# Tuning a nanobody against ribulose-phosphate 3-epimerase

The target is ribulose-phosphate 3-epimerase from Bacillota: MKPNLVPSLLSADFSNLNGELQALQRAEISHLHLDVMDGQFVPNISFGPGLIAGLRPHTALFFDCHLMVKEPGHLYSAFADAGCQLLTIHQEAVTHLHREISQIRTLGLRAGVALNPATSLSTLDYVLEDLDLVLVMSVNPGYGGQSFIPSALDKIAALRKKLDARNPKCIIEVDGGIKEENVQAVLDAGANWIVAGSAVFAPGETEKRARSFREKLDAYVEKAKRCE

The starting nanobody, numbered sequentially like the target, is: ELQLVESGGGLVQAGGSLTVSCAASGRTSDIYAMGWSRQAPGKERELVAVIFSLDRKWYADTVKGRFTISRDNAKNTLYLQMNSLKPEDTAMYYCAAMSDETLAFDYWGQGTQVTVSG

Computed backbone of the complex, before any changes:
């Protein structure tokens, strides 16, 4: 599975979102990470279905929606109607994880589960074959500017091994503190989708940074195949 | 390789109707979603309608209620039925396909021109 850059809209210039989307398109980005925060699961509020619906006709990007929302089940239809294609919920945010995954998939959406840094992979043992994506948080969710948590590398590697055995099509996504300087270690651990915010979005530089980072991912060679 | 070919564009008067088609050929078994985008002269490309798995559909607000997307799986053909056409609907209409493998609209047709006069 090829590495994929998924820029986080949270770091974009909200006064010029169409300009930011155009910059991503010119950099040949194909996916957009939408960080939805409710102020209860995390200590910030970000945006919801209304903003996402407003973006939808302006771009062909895949909408990768990350719900940092406590008990989000009543919102799935609204995010589907807004044009999201994948909904990722936090394992820690729901009482009935299996039921929530089923509800998302019944809407015709791809279903993902996110794990906070302290949450064990074992919490997924009985739903692993039902998932399209697992998001490993490499920072605590809720705000930007945090440093990558090194123990996430071991969790990614262990998850890669479990998925290769039980659900090899499932995507490993990683979010938090990832830059061009550290991304190779994350990819070597087995990650597929790389979420990046401020490493991509910057005033007047979004296209250049997005292209540079995407090209680094495109050039990635698996550790076992490198001549070193 | 997946290929997409649009047809059915043309000139139509305001208030009229038109159906455009997109024939998919090649590796069609991997299609997750199909859609229509349009581009008017001097404007950016606009996503108009998408059909996903389980036949879930999405429409841009500018066309909701007037346009209907549908798919004939036996023929691997996507349709866009456009009713109550307005001069603002004048554009090149592009078919796009999203594969299961990438989850990106990697495949695009050449487009078919729709011109609404009046």
């Amino acid at each position: 599975m090829k590495p994929n850059l998924v820029p986080s809209l949270l770091s974009a210039d909200f006064s010029n979102l169409n300009g930011e989307l155009q910059a991503l398109q010119r950099a040949e980005i194909s996916h957009l990470h939408l960080d939805v925060m409710d102020g209860q699961f995390v200590p910030n509020i970000s945006f919801g279905p209304g903003l996402i619906a407003g973006l939808r006709p302006h771009t062909a990007l895949f909408f990768d929606c990350h719900l940092m929302v406590k008990e989000p089940g009543h919102l799935y239809s609204a995010f589907a109607d807004a044009g999201c294609q994948l909904l990722t919920i936090h394992q820690e945010a729901v009482t009935h994880l299996h039921r929530e995954i089923s509800q998302i998939r019944t809407l015709g959406l791809r279903a993902g589960v996110a794990l906070n840094p302290a949450t064990s992979l074992s919490t997924l043992d009985y739903v692993l074959e039902d998932l399209d994506l697992v998001l490993v948080m490499s920072v605590n969710p809720g705000y930007g500017g945090q440093s990558f948590i090194p123990s996430a590398l071991d969790k990614i590697a262990a998850l890669r091994k479990k998925l290769d055995a039980r659900n090899p099509k499932c995507i490993i996504e990683v979010d938090g503190g990832i830059k061009e300087e550290n991304v190779q270690a994350v990819l070597d651990a087995g990650a597929n989708w790389i979420v990046a915010g401020s490493a991509v979005f910057a005033p007047g530089e979004t296209e250049k940074r997005a292209r540079s980072f995407r090209e680094k991912l495109d050039a990635y060679v698996e550790k076992a195949k490198r001549c070193e | 390789e997946l290929q997409l070919v649009e047809s059915g564009g043309g000139l139509v008067q305001a208030g009229g109707s038109l159906t455009v088609s997109c024939a998919a050929s090649g590796r069609t078994s991997d299609i997750y979603a199909m859609g229509w985008s349009r581009q008017a002269p001097g404007k950016e490309r606009e996503l108009v309608a998408v059909i996903f798995s389980l036949d879930r559909k999405w429409y841009a607000d500018t066309v909701k209620g007037r346009f209907t997307i549908s798919r004939d799986n036996a023929k691997n053909t996507l349709y866009l039925q456009m009713n109550s056409l307005k001069p603002e609907d004048t554009a090149m209409y592009y078919c796009a396909a999203m594969s299961d493998e990438t989850l990106a609209f990697d495949y695009w047709g050449q487009g078919t021109q729709v011109t609404v006069s009046g």

All structures and binding effects here are computed estimates, untested by experiment.

## Step 1: arginine 56 to methionine

The binder's Arg56, in the CDR2 loop, rests against target Ala80 and hydrogen-bonds to the target backbone at Leu107. Consider methionine here. Does it raise, lower, or preserve binding?

Result: It lowers predicted binding sharply. Methionine only grazes target Leu107 and Leu109, and its side chain cannot donate a hydrogen bond, which probably matters. The parent sequence, our best so far, changes only when a step improves on it.

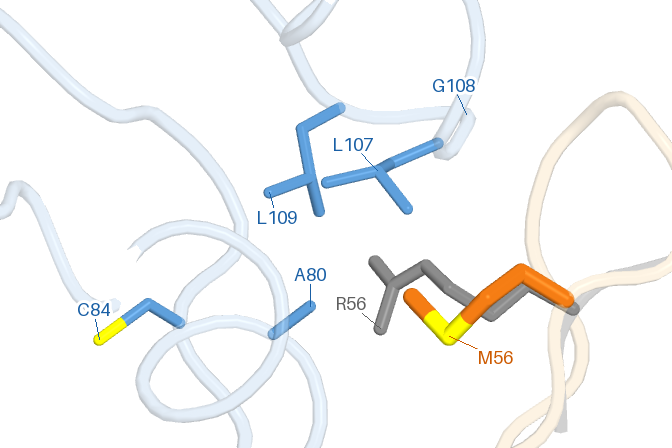
Arginine 56 to methionine near target Ala80 and Leu107, with the old side chain gray, the new orange and the target blue. In every panel, a dashed line is a polar contact in that particular model; the text goes by what most predictions agree on, which may be fewer bonds.

## Step 2: tyrosine 32 and phenylalanine 52 to arginine

In CDR1, binder Tyr32 touches target Arg110 and hydrogen-bonds to the target's Gly108 backbone. In CDR2, Phe52 meets target Gln85. What would you expect from two arginines?

Result: Expect much weaker binding. No reliable bound arrangement emerges, so contacts cannot explain it, though repulsion from target Arg110 is plausible.

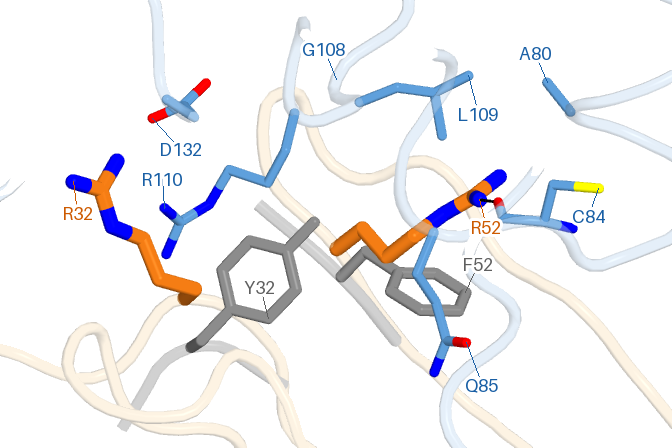
Tyrosine 32 and phenylalanine 52 to arginine, with target Gln85, Gly108 and Arg110.

## Step 3: arginine 56 to proline, aspartate 100 to glutamate

Binder Arg56 holds the target backbone, while Asp100 in CDR3 forms a salt bridge with target Arg110. Do these replacements make association less stable?

Result: Yes, far less stable in the model. The binder shifts, Pro56 meets the target's own Arg56 and Gly83, and Glu100 makes no bridge. Either replacement could be responsible.

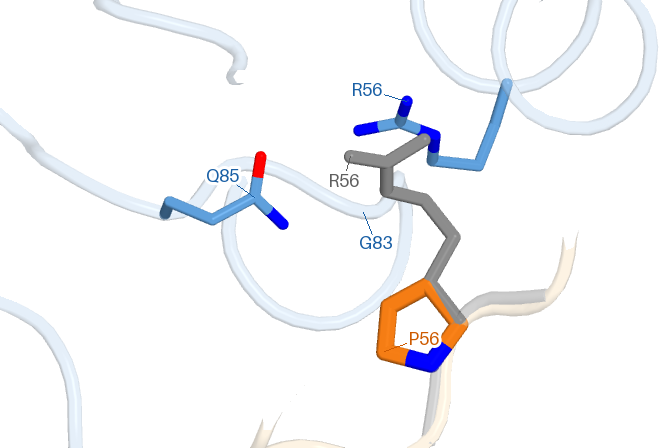
Arginine 56 to proline near target Arg56 and Gly83, with the old binder overlaid on the new pose.

## Step 4: serine 53 to glutamate

Ser53, in CDR2, hydrogen-bonds to the backbone of target Gly108. Does glutamate favour binding or disfavour it?

Result: It favours predicted binding, and Glu53 joins the parent sequence. The longer, negatively charged side chain forms a salt bridge with target Arg110, the likely source of the gain. Binder Arg56 adds a hydrogen bond to the target's Cys84 backbone, while framework Glu46 leaves target Pro57.

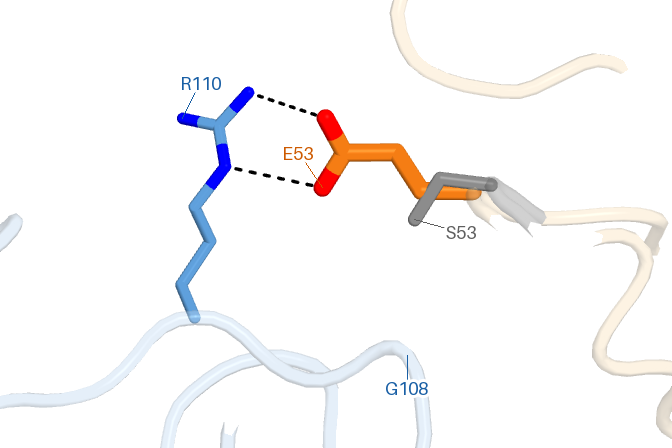
Serine 53 to glutamate, with target Gly108 and Arg110.

## Step 5: leucine 54 to isoleucine

Leu54, in CDR2, lies against target Gly108. Consider its isomer, isoleucine. Does it raise, lower, or preserve binding?

Result: It lowers predicted binding. That contact survives, but binder Tyr32 and Arg56 lose hydrogen bonds, and binder Trp58 leaves target Gly83. Branching nearer the backbone may disturb the loop.

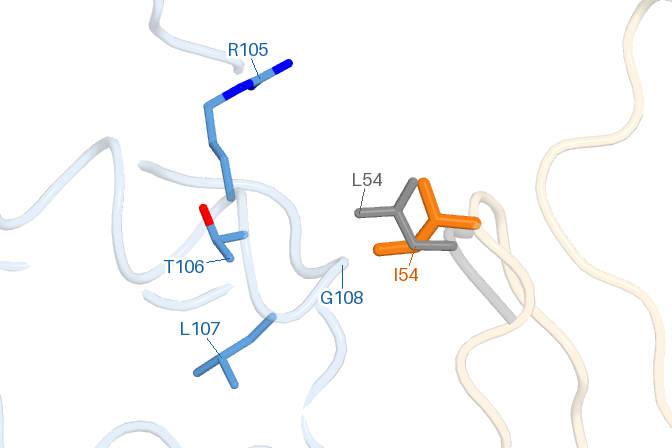
Leucine 54 to isoleucine, with target Thr106 and Gly108.

## Step 6: arginine 56 to isoleucine, methionine 98 to valine

Binder Arg56 now hydrogen-bonds to the target backbone at Ala80 and Cys84. Met98, in CDR3, touches target Phe62. What would you expect from replacing both?

Result: Expect far weaker binding. The binder moves, setting Ile56 against target Arg56, Gly83 and Gln85, while its Val98 finds no lasting partner. Both lost interactions may contribute.

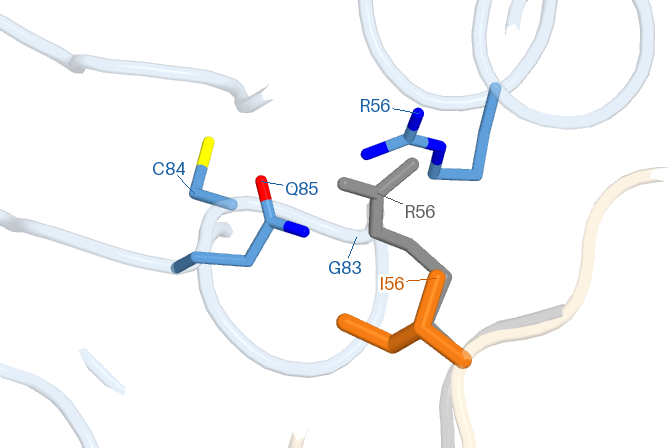
Arginine 56 to isoleucine near target Arg56, Gly83 and Gln85, with the old binder overlaid on the new pose.

## Step 7: arginine 56 to tyrosine

Besides its hydrogen bonds, binder Arg56 leans on target Leu109. Does tyrosine make association less stable?

Result: Yes, modelled stability falls steeply. Tyrosine touches target Ala80 and hydrogen-bonds to target Asp81, but these contacts apparently cannot replace arginine's.

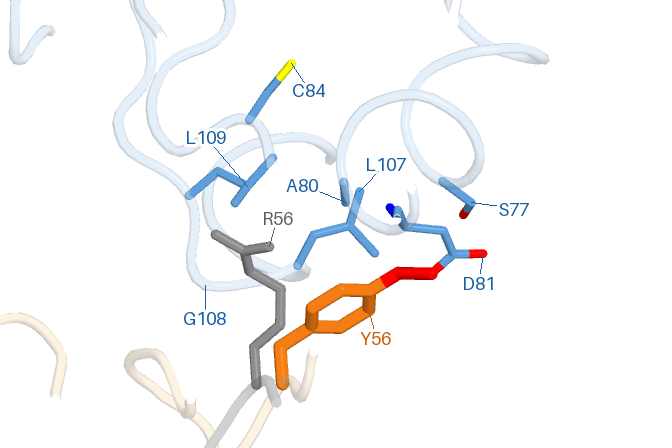
Arginine 56 to tyrosine, with target Ala80, Asp81 and Cys84.

## Step 8: tryptophan 58 to threonine, aspartate 100 to histidine

Trp58, in CDR2, covers target Arg56, Pro57 and Gly83, and binder Asp100 pairs with target Arg110. Does replacing both favour binding or disfavour it?

Result: It strongly disfavours predicted binding. Threonine merely brushes target Arg56, and histidine trades the salt bridge for a hydrogen bond. The binder shifts and its Arg56 loses its hold. Lost bulk and lost charge could both matter.

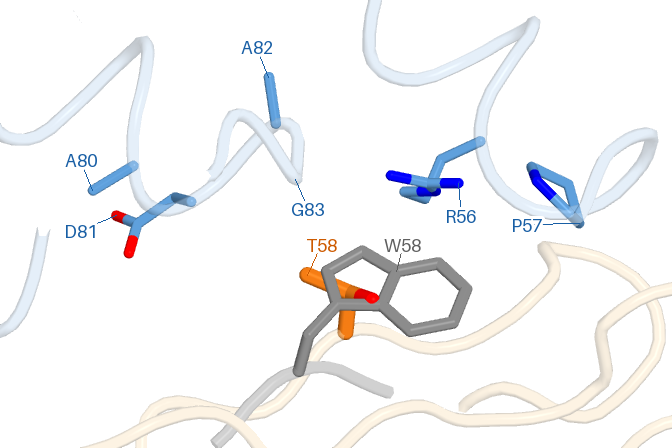
Tryptophan 58 to threonine, with target Arg56, Pro57 and Gly83.

## Step 9: alanine 104 to arginine

Ala104, in CDR3, scarcely reaches target Ser30 and His31. Consider arginine here. Does binding rise, fall, or hold?

Result: Predicted binding falls a long way. Arginine hydrogen-bonds to target Pro3 and Asn4 and forms a salt bridge with target Asp218. However, the binder shifts, and its Tyr32, Glu44 and Leu47 lose contacts. The new interactions seem to come at the expense of the overall fit.

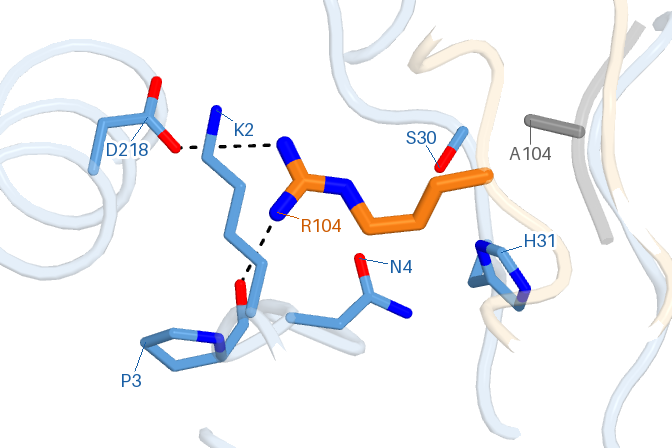
Alanine 104 to arginine, with target Pro3, Asn4 and Asp218.

## Step 10: arginine 56 to lysine

Binder Arg56 bonds to the target backbone through its positively charged guanidinium group. What would you expect from lysine, also positive?

Result: Expect much weaker binding. Lysine touches target Ala80 and forms a salt bridge with target Asp81, but the backbone bonds vanish. Arginine's flat array of hydrogen-bond donors probably matters more than charge alone.

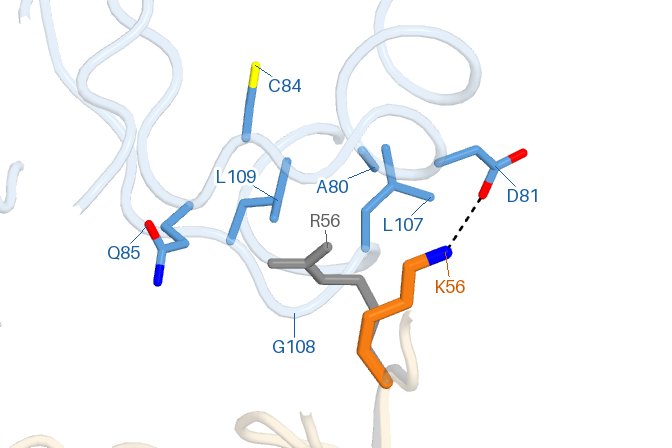
Arginine 56 to lysine, with target Ala80, Asp81 and Cys84.

## Step 11: tyrosine 32 to asparagine, glutamate 53 to glutamine

Both binder residues contact target Arg110, and Tyr32 also hydrogen-bonds to the target's Gln85 backbone. Do these replacements make association less stable?

Result: Yes, computed stability drops sharply. Asparagine only skims target Arg110, and glutamine target Gly108. The missing salt bridge is a likely cause, though this step does not isolate it.

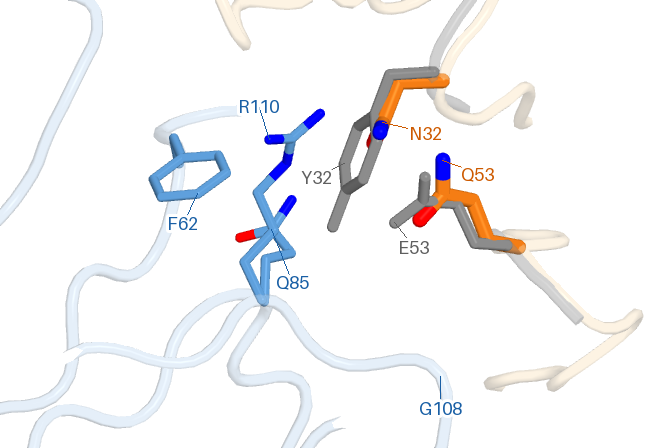
Tyrosine 32 to asparagine and glutamate 53 to glutamine, with target Gln85, Gly108 and Arg110.

## Step 12: arginine 56 to leucine

Binder Arg56 spans target Ala80, Cys84 and Leu109. Does leucine favour binding or disfavour it?

Result: It disfavours predicted binding, though less severely than lysine. Leucine settles against target Gly108 and Leu109, perhaps partly offsetting the lost hydrogen bonds.

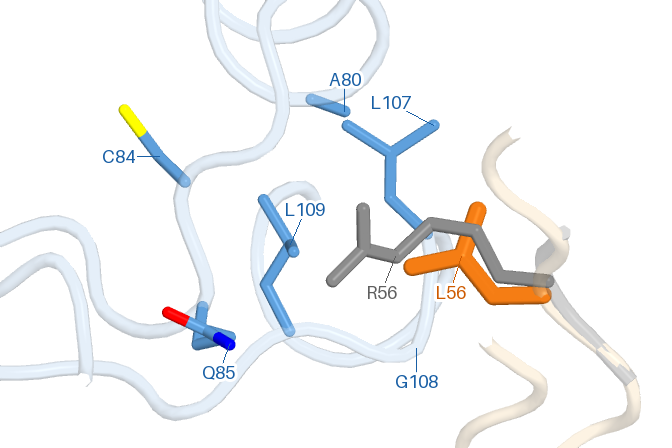
Arginine 56 to leucine, with target Gly108 and Leu109.

## Step 13: tyrosine 32 to methionine, arginine 56 to serine

Binder Tyr32 and Arg56 both hydrogen-bond to the target backbone. Consider replacing them together. Does that raise, lower, or preserve binding?

Result: It lowers predicted binding. Methionine meets target Phe62 and Arg110, and serine meets target Arg56. The binder shifts, breaking the backbone hydrogen bond between its Leu47 and target Pro57, which may add to the cost.

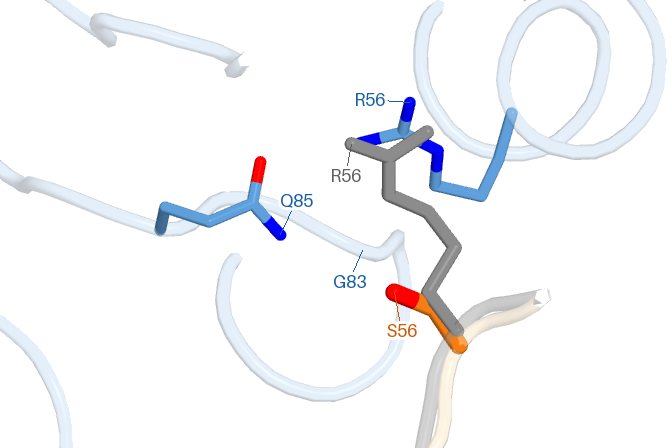
Arginine 56 to serine near target Arg56, with the old binder overlaid on the new pose.

## Step 14: tryptophan 58 to glutamine

Binder Trp58 lies across target Arg56, Pro57 and Gly83. What would you expect from glutamine?

Result: Expect far weaker binding. Glutamine still touches target Arg56 and hydrogen-bonds to the target's Asp81 backbone, but binder Arg56 loses target Cys84 and Leu109. The broad ring probably both covers the surface and steadies that arginine.

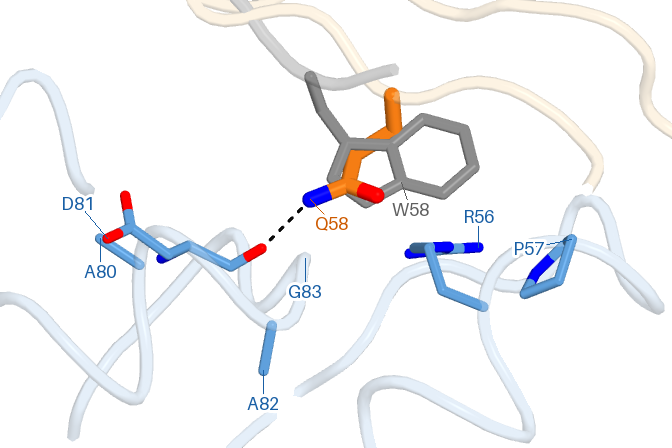
Tryptophan 58 to glutamine, with target Arg56, Pro57 and Asp81.

## Step 15: tyrosine 32 to isoleucine, methionine 98 to glutamate

Binder Tyr32 contacts target Gln85 and Arg110, and binder Met98 rests on target Phe62. Do these replacements make association less stable?

Result: No, predicted association becomes more stable, and both enter the parent sequence. Isoleucine hardly reaches target Arg110, while glutamate keeps target Phe62 and hydrogen-bonds to target Gln85. That bond may help, but neither replacement is tested alone.

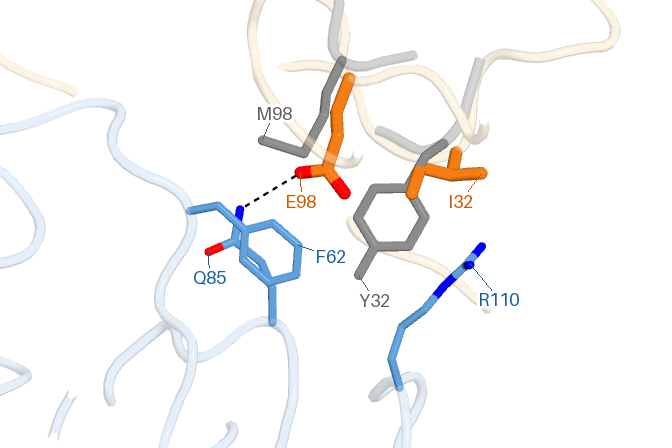
Tyrosine 32 to isoleucine and methionine 98 to glutamate, with target Phe62, Gln85 and Arg110.

## Step 16: tryptophan 58 to glutamate

Binder Trp58 still covers target Arg56, Pro57 and Gly83. Does glutamate favour binding or disfavour it?

Result: It strongly disfavours predicted binding. The modelled complex is too uncertain to interpret, though the outcome fits a need for the large ring.

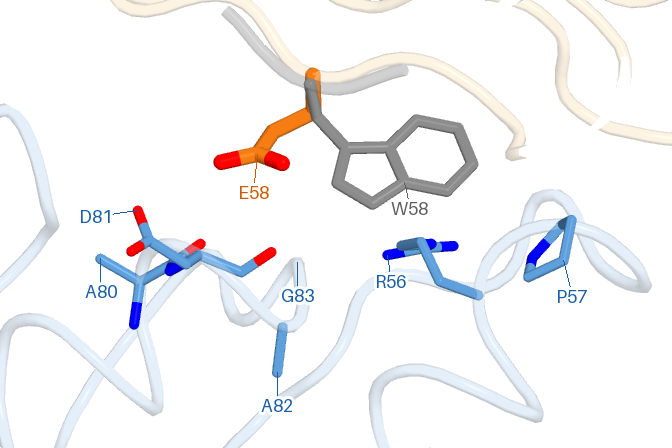
Tryptophan 58 to glutamate, with target Arg56, Pro57 and Gly83.

## What this target wants

The best design carries tyrosine 32 to isoleucine, serine 53 to glutamate and methionine 98 to glutamate. It has a confidently modelled interface and far better predicted binding than the start: ELQLVESGGGLVQAGGSLTVSCAASGRTSDIIAMGWSRQAPGKERELVAVIFELDRKWYADTVKGRFTISRDNAKNTLYLQMNSLKPEDTAMYYCAAESDETLAFDYWGQGTQVTVSG

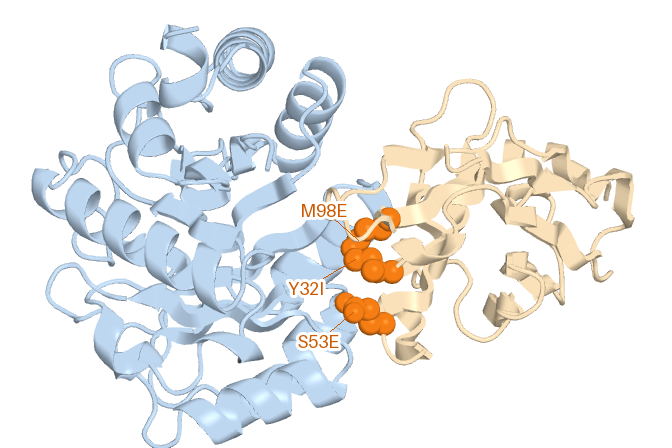
The final complex, with the target pale blue, the binder pale orange and the replaced side chains as orange spheres.

The predictions favour arginine at binder position 56, donating hydrogen bonds to the target backbone at Ala80, Cys84, Leu107 and Gly108. They favour tryptophan at 58, covering target Arg56, Pro57 and Gly83, and leucine over isoleucine at 54.

Acidic side chains at binder positions 53 and 100 pair with target Arg110, with the clearest evidence for 53. Glutamate at 98 suits target Phe62 and Gln85, at least alongside isoleucine at 32.

Unvaried binder residues complete the modelled interface, including Leu47 on target Pro57, Leu103 on target Phe62 and Trp193, and Phe105 and Trp108 on target Ala60.

The predictions argue against replacing binder Arg56, even with lysine, shrinking binder Trp58, or placing arginines at 32 and 52 together. They also warn against adding contacts that displace the whole binder, as arginine at 104 appears to do.